# Nanobody design against a pentapeptide repeat protein

The target is a pentapeptide repeat-containing protein from Corynebacterium variabile.

Target sequence: MTIRTHHAGAPFVGLDLSGADFTTVDLRPFADTSDLPSGDRLIRADFTSTRLHKARFIGVRAPRAIFDQADLTDADCTGADFTQTYAPAAKFTRADLTDADFTGADLTGADFTDATVTGADFTDAYLAGATGLDRT

Starting nanobody, numbered sequentially along the chain: QVQLQESGGGLVQAGGSLRLSCAASGSTSSIDEMGWYRQAPGKQRELVAVIMRGSTDYADSVKGRFTISRDNAKNTVYLQMDSLRPEDTAVYYCNAARFSGGVRDYWGQGTQVTVSS

The predicted pose of the binder on its target:
Amino acid sequence: MTIRTHHAGAPFVGLDLSGADFTTVDLRPFADTSDLPSGDRLIRADFTSTRLHKARFIGVRAPRAIFDQADLTDADCTGADFTQTYAPAAKFTRADLTDADFTGADLTGADFTDATVTGADFTDAYLAGATGLDRT
Amino acid sequence: QVQLQESGGGLVQAGGSLRLSCAASGSTSSIDEMGWYRQAPGKQRELVAVIMRGSTDYADSVKGRFTISRDNAKNTVYLQMDSLRPEDTAVYYCNAARFSGGVRDYWGQGTQVTVSS
């Protein structure tokens, strides 16, 4: 499945989107324009408990997206912008996170077992309970 | 439920400063993110600044001029606005977001900022 920019009203909660292609998609929160002049509804990319096995997030713009308990096992996240994401207990098992940006992300309890993290940026990330990154 | 009350808006000359405050009340222990958005007449509401666990981000148009900060003990977020320009004129809305247990956004009633040239 190929995802296009501006999928308004598309929370992905609990869906199986394995193999979905989010390459370079813009997932930033935006104001809902479907019922203008409503200014008080914010559309957020919400992948809570979403199955994303082998999904493609190459170069995705997903700052402040929600990945709470999302399963990105084997996903390609090369160059992804995951800054300030809310991703507690997310699974990145065997994911390719080369050059991914997790600056300021909440990764509490996240699983990075066998992930490729070359060049990934975890500055200011919250990593309490995270596994697969620090095996000393 | 979370209730948000903004204060600190007003009329200011270009180049001036204002400081906005937003106090959260109610079930505030679950708030993960707070921020400021603004809406000019006839335009969509847009992000100004956001803070989550001390990590901040800003719209490009305000970087270097605006500073967001949060007092967790008071559940209050601040927006220091310096070097104000007429294009900053808008209603400024405080936002608080809870993510655990499902995404929920809360909004204040807004405070007007008017920057005269």
């Amino acid at each position: 499945m190929t995802i296009r920019t501006h999928h308004a009203g598309a929370p992905f909660v609990g869906l199986d989107l394995s193999g979905a292609d989010f390459t370079t998609v813009d997932l930033r929160p935006f104001a809902d324009t479907s019922d203008l002049p409503s200014g008080d509804r914010l559309i957020r990319a919400d992948f809570t408990s979403t199955r994303l096995h082998k999904a493609r997030f190459i170069g995705v713009r997903a700052p402040r997206a929600i990945f709470d308990q999302a399963d990105l096992t084997d996903a390609d996240c090369t160059g992804a912008d995951f800054t300030q994401t809310y991703a507690p207990a997310a699974k990145f098992t065997r994911a390719d996170l080369t050059d991914a940006d997790f600056t300021g992300a909440d990764l509490t309890g996240a699983d990075f077992t066998d992930a490729t993290v070359t060049g990934a940026d975890f500055t200011d990330a919250y990593l309490a309970g995270a596994t697969g990154l620090d095996r000393t | 439920q979370v209730q948000l009350q903004e204060s600190g808006g007003g009329l200011v000359q270009a180049g001036g400063s204002l400081r906005l405050s937003c106090a959260a009340s109610g079930s505030t222990s679950s708030i993960d993110e707070m921020g400021w958005y603004r809406q000019a007449p006839g335009k969509q509401r847009e992000l100004v600044a956001v803070i989550m666990r001390g990590s901040t981000d800003y719209a490009d148009s305000v970087k270097g001029r605006f500073t967001i900060s949060r007092d967790n003990a008071k559940n209050t977020v601040y927006l220091q606005m310096d070097s104000l320009r007429p294009e900053d004129t808008a209603v400024y809305y405080c936002n608080a977001a809870r993510f655990s247990g499902g995404v929920r956004d809360y909004w204040g009633q807004g405070t007007q900022v008017t920057v005269s040239s």

Every structure and binding outcome here is a prediction from a modeled interface, not a measurement.

Trial 1. With the starting nanobody as parent, CDR2 takes four changes: Arg53 to Asn, Gly54 to Tyr, Ser55 to Thr and Asp57 to Pro. Arg53 forms a salt bridge with target Asp106 and both packs against and makes a backbone hydrogen bond to target Tyr126. Ser55 hydrogen-bonds to target Gln84, which Asp57 only grazes, and Gly54 has no stable contact. The set is predicted to be severely damaging. The binder shifts: Tyr54 and Thr55 lie against target Tyr126, Thr55 bonds to the backbone of target Gly104, and Pro57 meets target Gln84. These gains apparently cannot replace the salt bridge and the hydrogen bonds to Gln84.

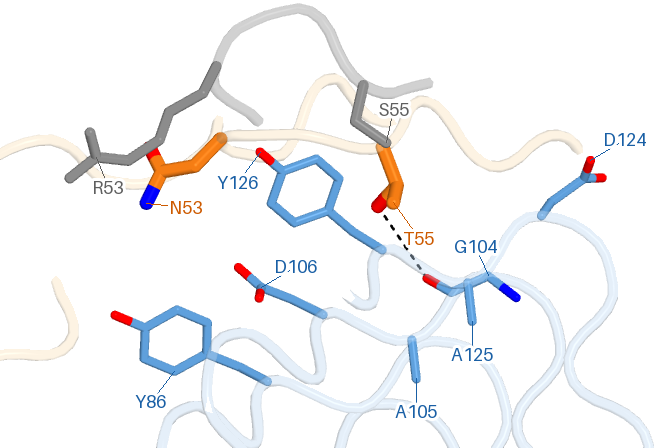
Ser55 to Thr and Arg53 to Asn near target Gly104, Asp106 and Tyr126, with the old binder laid onto the new pose, old side chains gray, new ones orange and target residues blue. These views use one predicted model apiece and draw its polar contacts as dashes; the text goes by what most predictions agree on, which may be fewer bonds.

Trial 2. Arg53 to Lys alters the partner of target Asp106, and Phe99 to Val alters a CDR3 residue resting on target Arg44, Ile66 and Tyr86. The variant is a much poorer predicted binder, with no reliable placement on the target. Lysine keeps the charge but lacks arginine's flat, multiply bonding tip, while valine may be too short to span three partners.

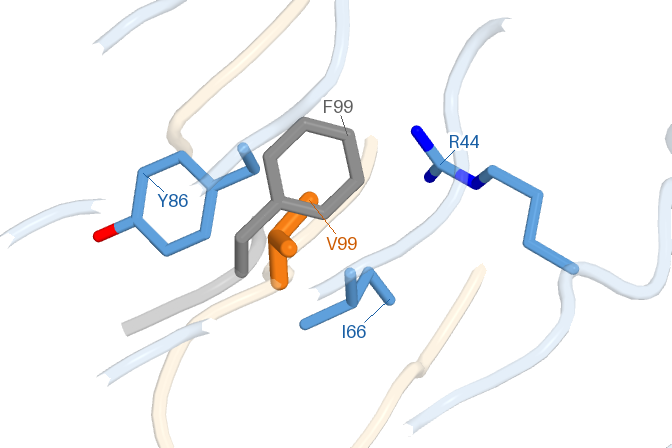
Phe99 to Val beside target Arg44, Ile66 and Tyr86.

Trial 3. The changes are Val50 to Leu, Gly54 to Ala and Ser55 to Asp in CDR2, and Asp105 to Glu in CDR3. Val50 lies against target Arg64, Gly54 is free, and Ser55 bonds to target Gln84. Asp105 touches target Leu42 and pairs with target Arg44. By the model, binding becomes far less likely. No dependable pose emerges, so the cause is unclear, though even a charge-preserving extension can misalign a salt bridge.

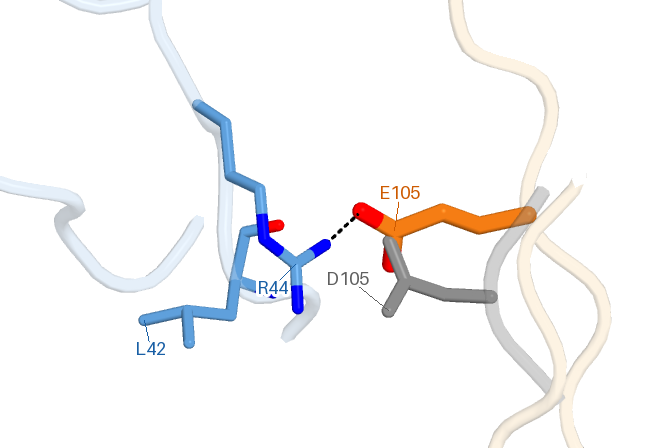
Asp105 to Glu beside target Leu42 and Arg44.

Trial 4. Asp57 to Ser accompanies Phe99 to Trp, Ser100 to Ile and Asp105 to Ile. Asp57 and Ser100 brush target Gln84 and Tyr86, respectively, Phe99 covers the target's Arg44, Ile66 and Tyr86 patch, and Asp105 pairs with that arginine. The combination is predicted to impair binding greatly. The complex is too uncertain to read, but isoleucine cannot form the salt bridge, and the added bulk may crowd CDR3.

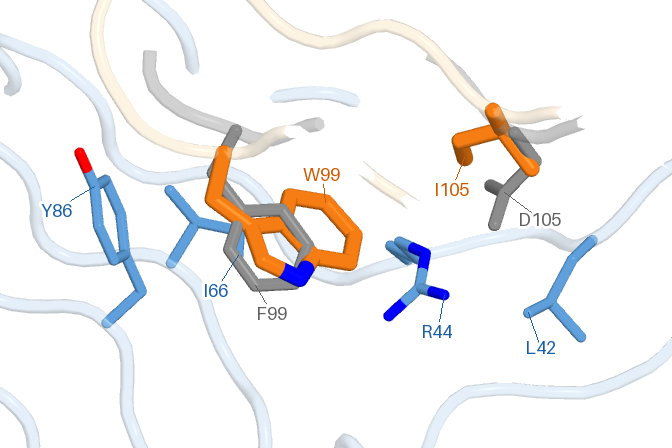
Phe99 to Trp and Asp105 to Ile, overlaid on the parent's pose near target Leu42, Arg44, Ile66 and Tyr86.

Trial 5. This trial pairs Asp32 to Asn in CDR1 with Thr56 to Val in CDR2. The old residues make only glancing contact, with target Tyr86 and Gln84 respectively. The pair is predicted to be advantageous, and the variant becomes the parent. Asn32 now packs against target Tyr86, Val56 stays peripheral, and the binder's framework Arg45 gains a hydrogen bond to the backbone of target Ser38. A neutral amide may sit beside an aromatic ring more comfortably than a carboxylate, although neither change is tested alone.

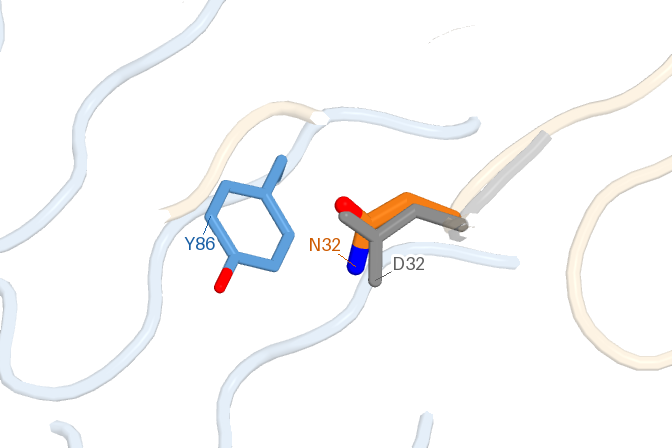
Asp32 to Asn beside target Tyr86.

Trial 6. Asn95 to Lys and Ser100 to Leu alter two lightly engaged CDR3 residues, the first near target Leu42 and Arg44, the second near target Asp68 and Tyr86. Predicted binding is strongly impaired, and the model finds no convincing pose. Lysine would bring positive charge toward target Arg44, and leucine may need more room than position 100 offers.

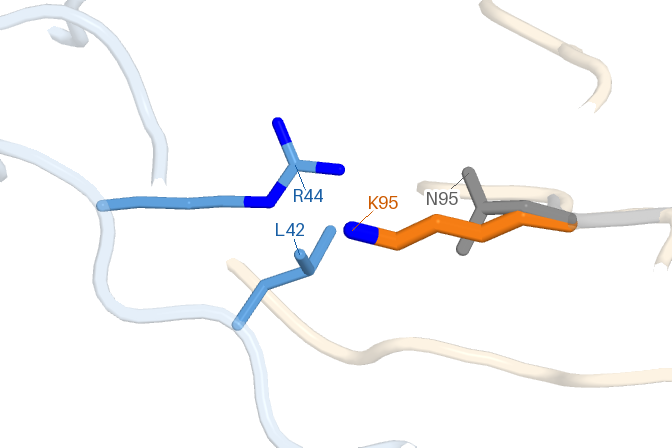
Asn95 to Lys, overlaid on the parent's pose near target Leu42 and Arg44.

Trial 7. CDR3 receives Ala97 to His and Ser100 to Asn. Ala97 just reaches target Arg44, and Ser100 skims target Asp68 and Tyr86. This design is far less likely to bind, by the model. Its placement is unresolved, but both side chains grow, suggesting that light contact need not mean spare room.

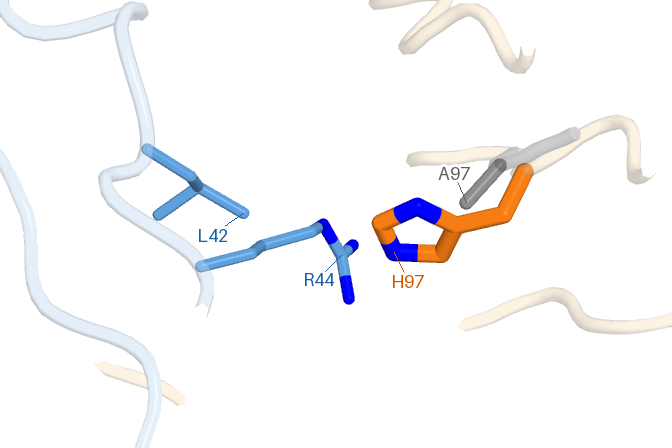
Ala97 to His, overlaid on the parent's pose near target Leu42 and Arg44.

Trial 8. The changes are Arg53 to Gly, Ser55 to Gln, Phe99 to Met and Val103 to Ile. Arg53 holds target Asp106 and Tyr126, and Ser55 holds target Gln84. Phe99 and Val103 share target Ile66, with Val103 also against target Asp46. The result is a far poorer predicted binder with no credible pose. Glycine necessarily removes the salt bridge, which could mask whatever the milder hydrophobic swaps do.

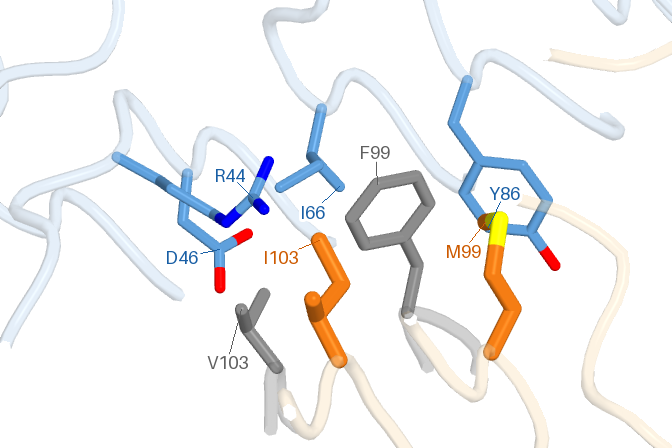
Phe99 to Met and Val103 to Ile, overlaid on the parent's pose near target Arg44, Asp46, Ile66 and Tyr86.

Trial 9. Val50 to Ser replaces a residue lying against target Arg64, and Asn95 to Gln lengthens one that grazes target Leu42 and Arg44. The model predicts heavy damage to binding. Both new residues make only faint contact. The binder's Asp57 picks up a salt bridge with target Arg64, but its Glu33 loses one to the same arginine, and hydrogen bonds from its Arg45 and Ser55 disappear. Valine may help hold target Arg64 in position for this polar network.

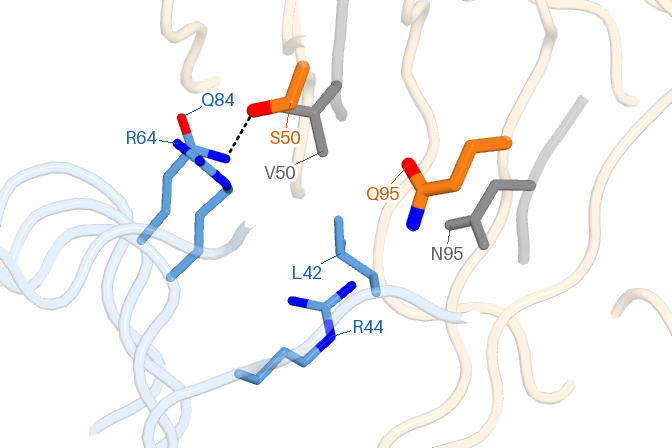
Val50 to Ser and Asn95 to Gln near target Leu42, Arg44, Arg64 and Gln84.

Trial 10. Asp57 to Ser returns, now with Phe99 to Leu. Asp57 hardly reaches target Gln84, while Phe99 rests on target Arg44, Ile66 and Tyr86. The pair is predicted to improve binding and is carried into the new parent. Ser57 hydrogen-bonds to target Gln84, Leu99 keeps all of phenylalanine's partners, and the binder's Ser100 settles against target Tyr86. The patch therefore seems not to require an aromatic ring, and trial 4 probably suffered from its other changes.

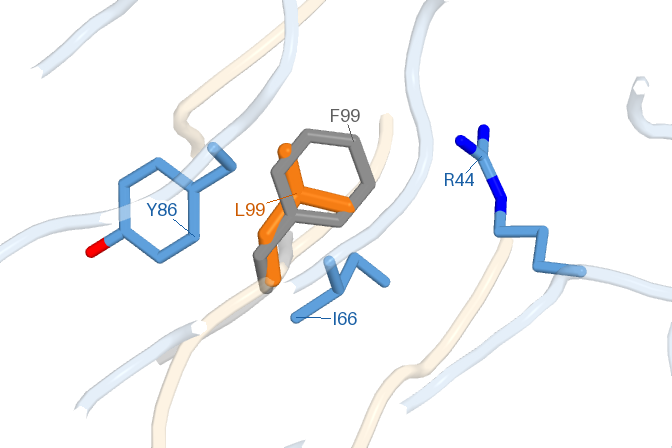
Phe99 to Leu beside target Arg44, Ile66 and Tyr86.

Trial 11. Glu33 to Thr in CDR1 is combined with Val103 to Ser. Glu33 forms salt bridges with target Arg44 and Arg64, and Val103 sits against target Asp46 and Ile66. Binding is predicted to be greatly impaired, with no trustworthy complex. Threonine cannot balance the arginines' charge, and serine offers little nonpolar surface to the isoleucine, so either loss could be responsible.

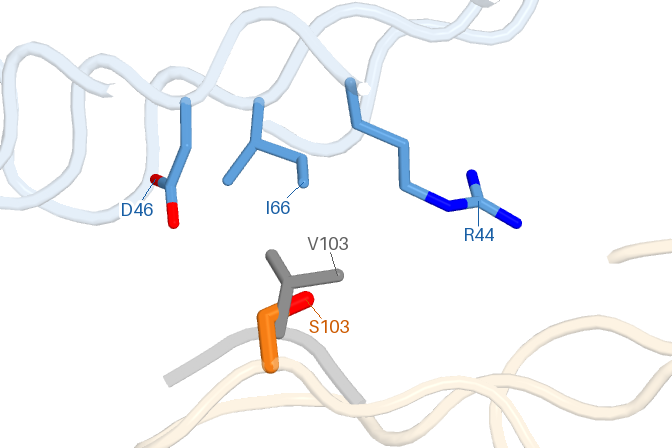
Val103 to Ser, overlaid on the parent's pose near target Arg44, Asp46 and Ile66.

Trial 12. Val103 to Ser is tried with Asp105 to Gly. Val103 contacts target Asp46 and Ile66, and Asp105 contacts target Leu42 and Arg44. Together they are predicted to be highly damaging. The model cannot place the binder reliably, plausibly because CDR3 gives up both a hydrophobic contact and a salt bridge while gaining flexibility.

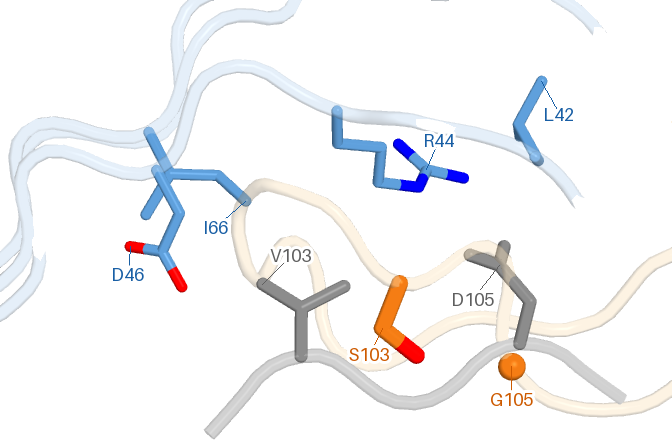
Val103 to Ser and Asp105 to Gly, overlaid on the parent's pose near target Leu42, Arg44, Asp46 and Ile66.

Trial 13. Leu99 to Ser and Val103 to Ala change the two binder residues that meet at target Ile66. The variant is much less likely to bind, by the model, and lacks a settled pose. Both salt-bridging acids remain, so charge pairing appears insufficient once the nonpolar cover over this isoleucine is trimmed.

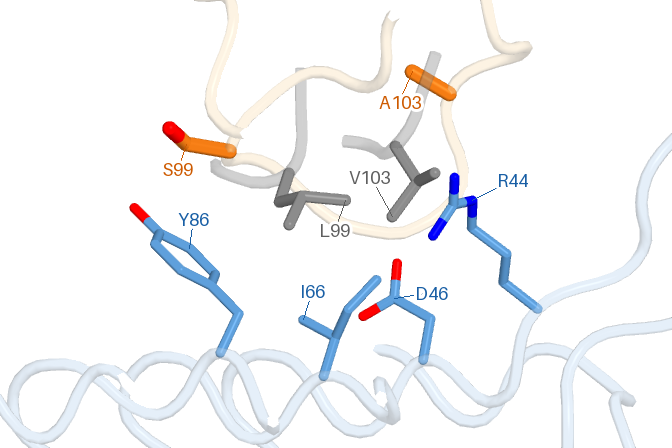
Leu99 to Ser and Val103 to Ala, overlaid on the parent's pose near target Arg44, Asp46, Ile66 and Tyr86.

Trial 14. The changes are Asn32 to Phe and Arg53 to Leu. Asn32 lies against target Tyr86, and Arg53 engages target Asp106 and Tyr126. A much poorer predicted binder results, with no well-defined placement. Leucine might still touch the tyrosine but cannot pair with the aspartate, and phenylalanine may be too large for asparagine's spot.

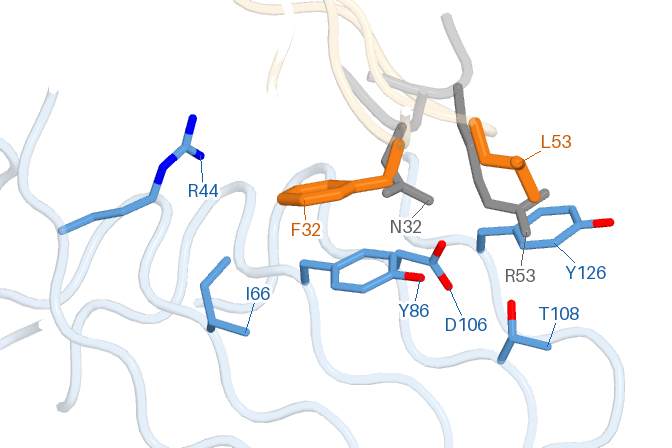
Arg53 to Leu and Asn32 to Phe near target Tyr86, Asp106 and Tyr126.

Trial 15. Ser57 to Glu alters a hydrogen-bond partner of target Gln84, and Asp105 to Asn alters a salt-bridge partner of target Arg44. The pair is predicted to impair binding severely. Glu57 only brushes target Thr83 and Gln84. Asn105 still rests on target Leu42 and bonds to its backbone, but the salt bridge is gone. Since asparagine nearly matches aspartate in shape, charge probably matters here, though the lost bond at position 57 may share the blame.

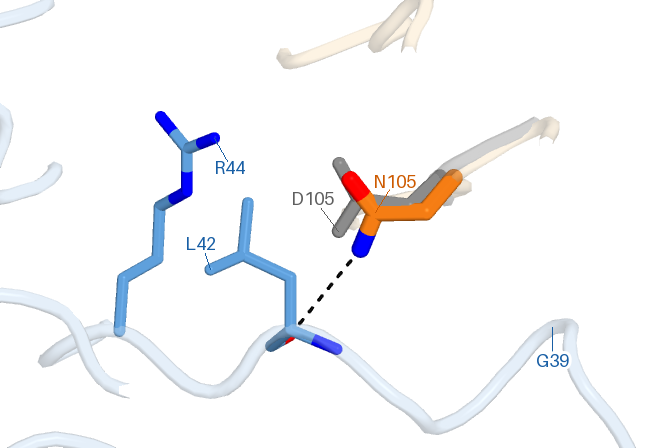
Asp105 to Asn near target Gly39, Leu42 and Arg44.

Trial 16. Four changes span the three loops: Thr28 to Ile, Met52 to Phe, Gly54 to Arg and Gly102 to Ala. Only Met52 has stable contacts, with target Gln84 and Ala105. The variant is a better predicted binder and takes over as parent. Phe52 keeps those partners and adds target Thr85, Tyr86 and Asp106, while Arg54 packs against and hydrogen-bonds to target Tyr126. Ile28 and Ala102 form no lasting contact. Broader CDR2 coverage is the likely explanation, but no single change is isolated.

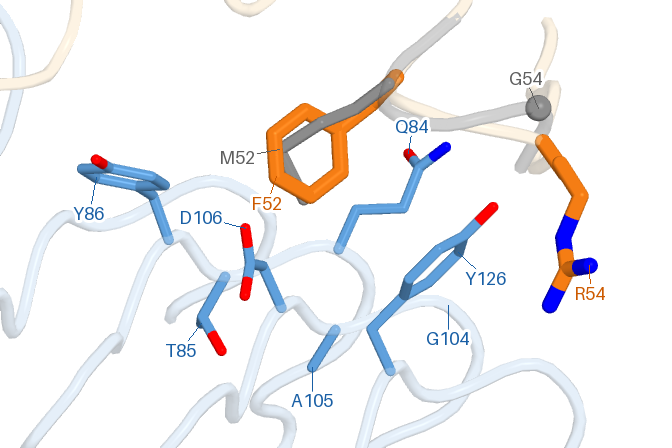
Met52 to Phe and Gly54 to Arg near target Gln84, Thr85, Tyr86, Ala105, Asp106 and Tyr126.

Trial 17. Glu33 to Trp replaces the partner of target Arg44 and Arg64, and Val103 to Tyr replaces a contact with target Ile66. These changes are predicted to be very damaging, leaving the pose undetermined. Aromatic rings can stack on arginine, but here they probably neither replace the acid's charge nor fit the available space.

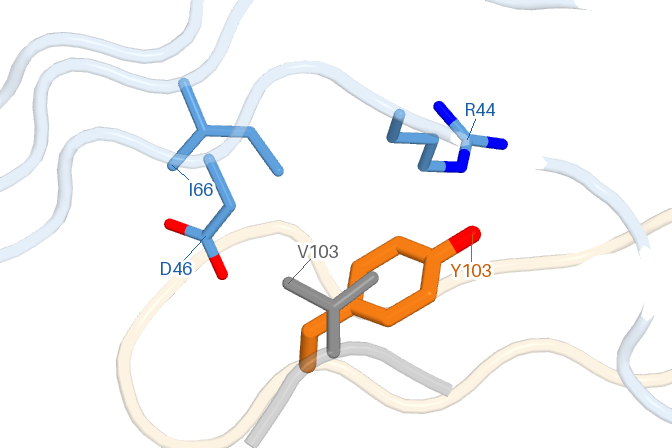
Val103 to Tyr, overlaid on the parent's pose near target Arg44, Asp46 and Ile66.

The best design is the trial 16 variant, which also carries the changes from trials 5 and 10. It is a far better predicted binder than the starting nanobody, and its interface is modeled with confidence.

Final sequence: QVQLQESGGGLVQAGGSLRLSCAASGSISSINEMGWYRQAPGKQRELVAVIFRRSVSYADSVKGRFTISRDNAKNTVYLQMDSLRPEDTAVYYCNAARLSGAVRDYWGQGTQVTVSS

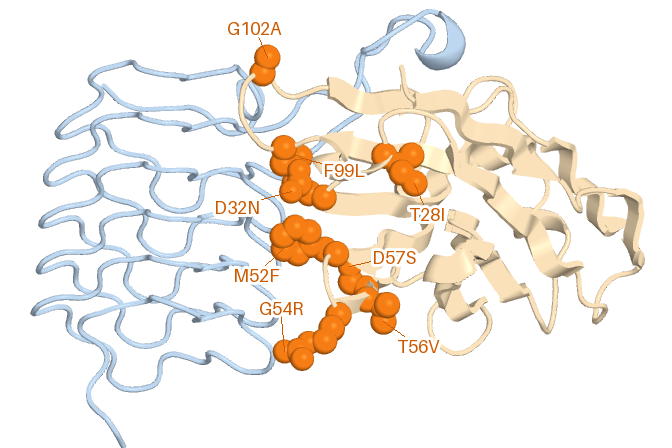
The whole final complex, with the target pale blue, the binder pale orange and side chains that differ from the start as orange spheres.

The predictions favor a binder that matches the target's charges and fits closely between them. Target Arg44 is met by the acids Glu33 and Asp105, target Arg64 by Glu33 and a hydrogen bond from framework Tyr37, and target Asp106 by Arg53. Target Ile66 suits the moderate hydrophobic side chains Leu99 and Val103, and target Gln84 suits the small hydroxyl-bearing Ser55 and Ser57. Around target Tyr86, the favored arrangement is neutral Asn32, small Ser100 and the broad ring of Phe52, with Arg54 reaching target Tyr126.

The predictions argue against removing the charges at binder positions 33, 53 and 105, shrinking the hydrophobic pair at 99 and 103, replacing Val50, or enlarging 55, 95, 97, 100 and 103. Even conservative swaps appear in much poorer predicted binders, but every trial combines changes, so these preferences remain inferences about individual positions.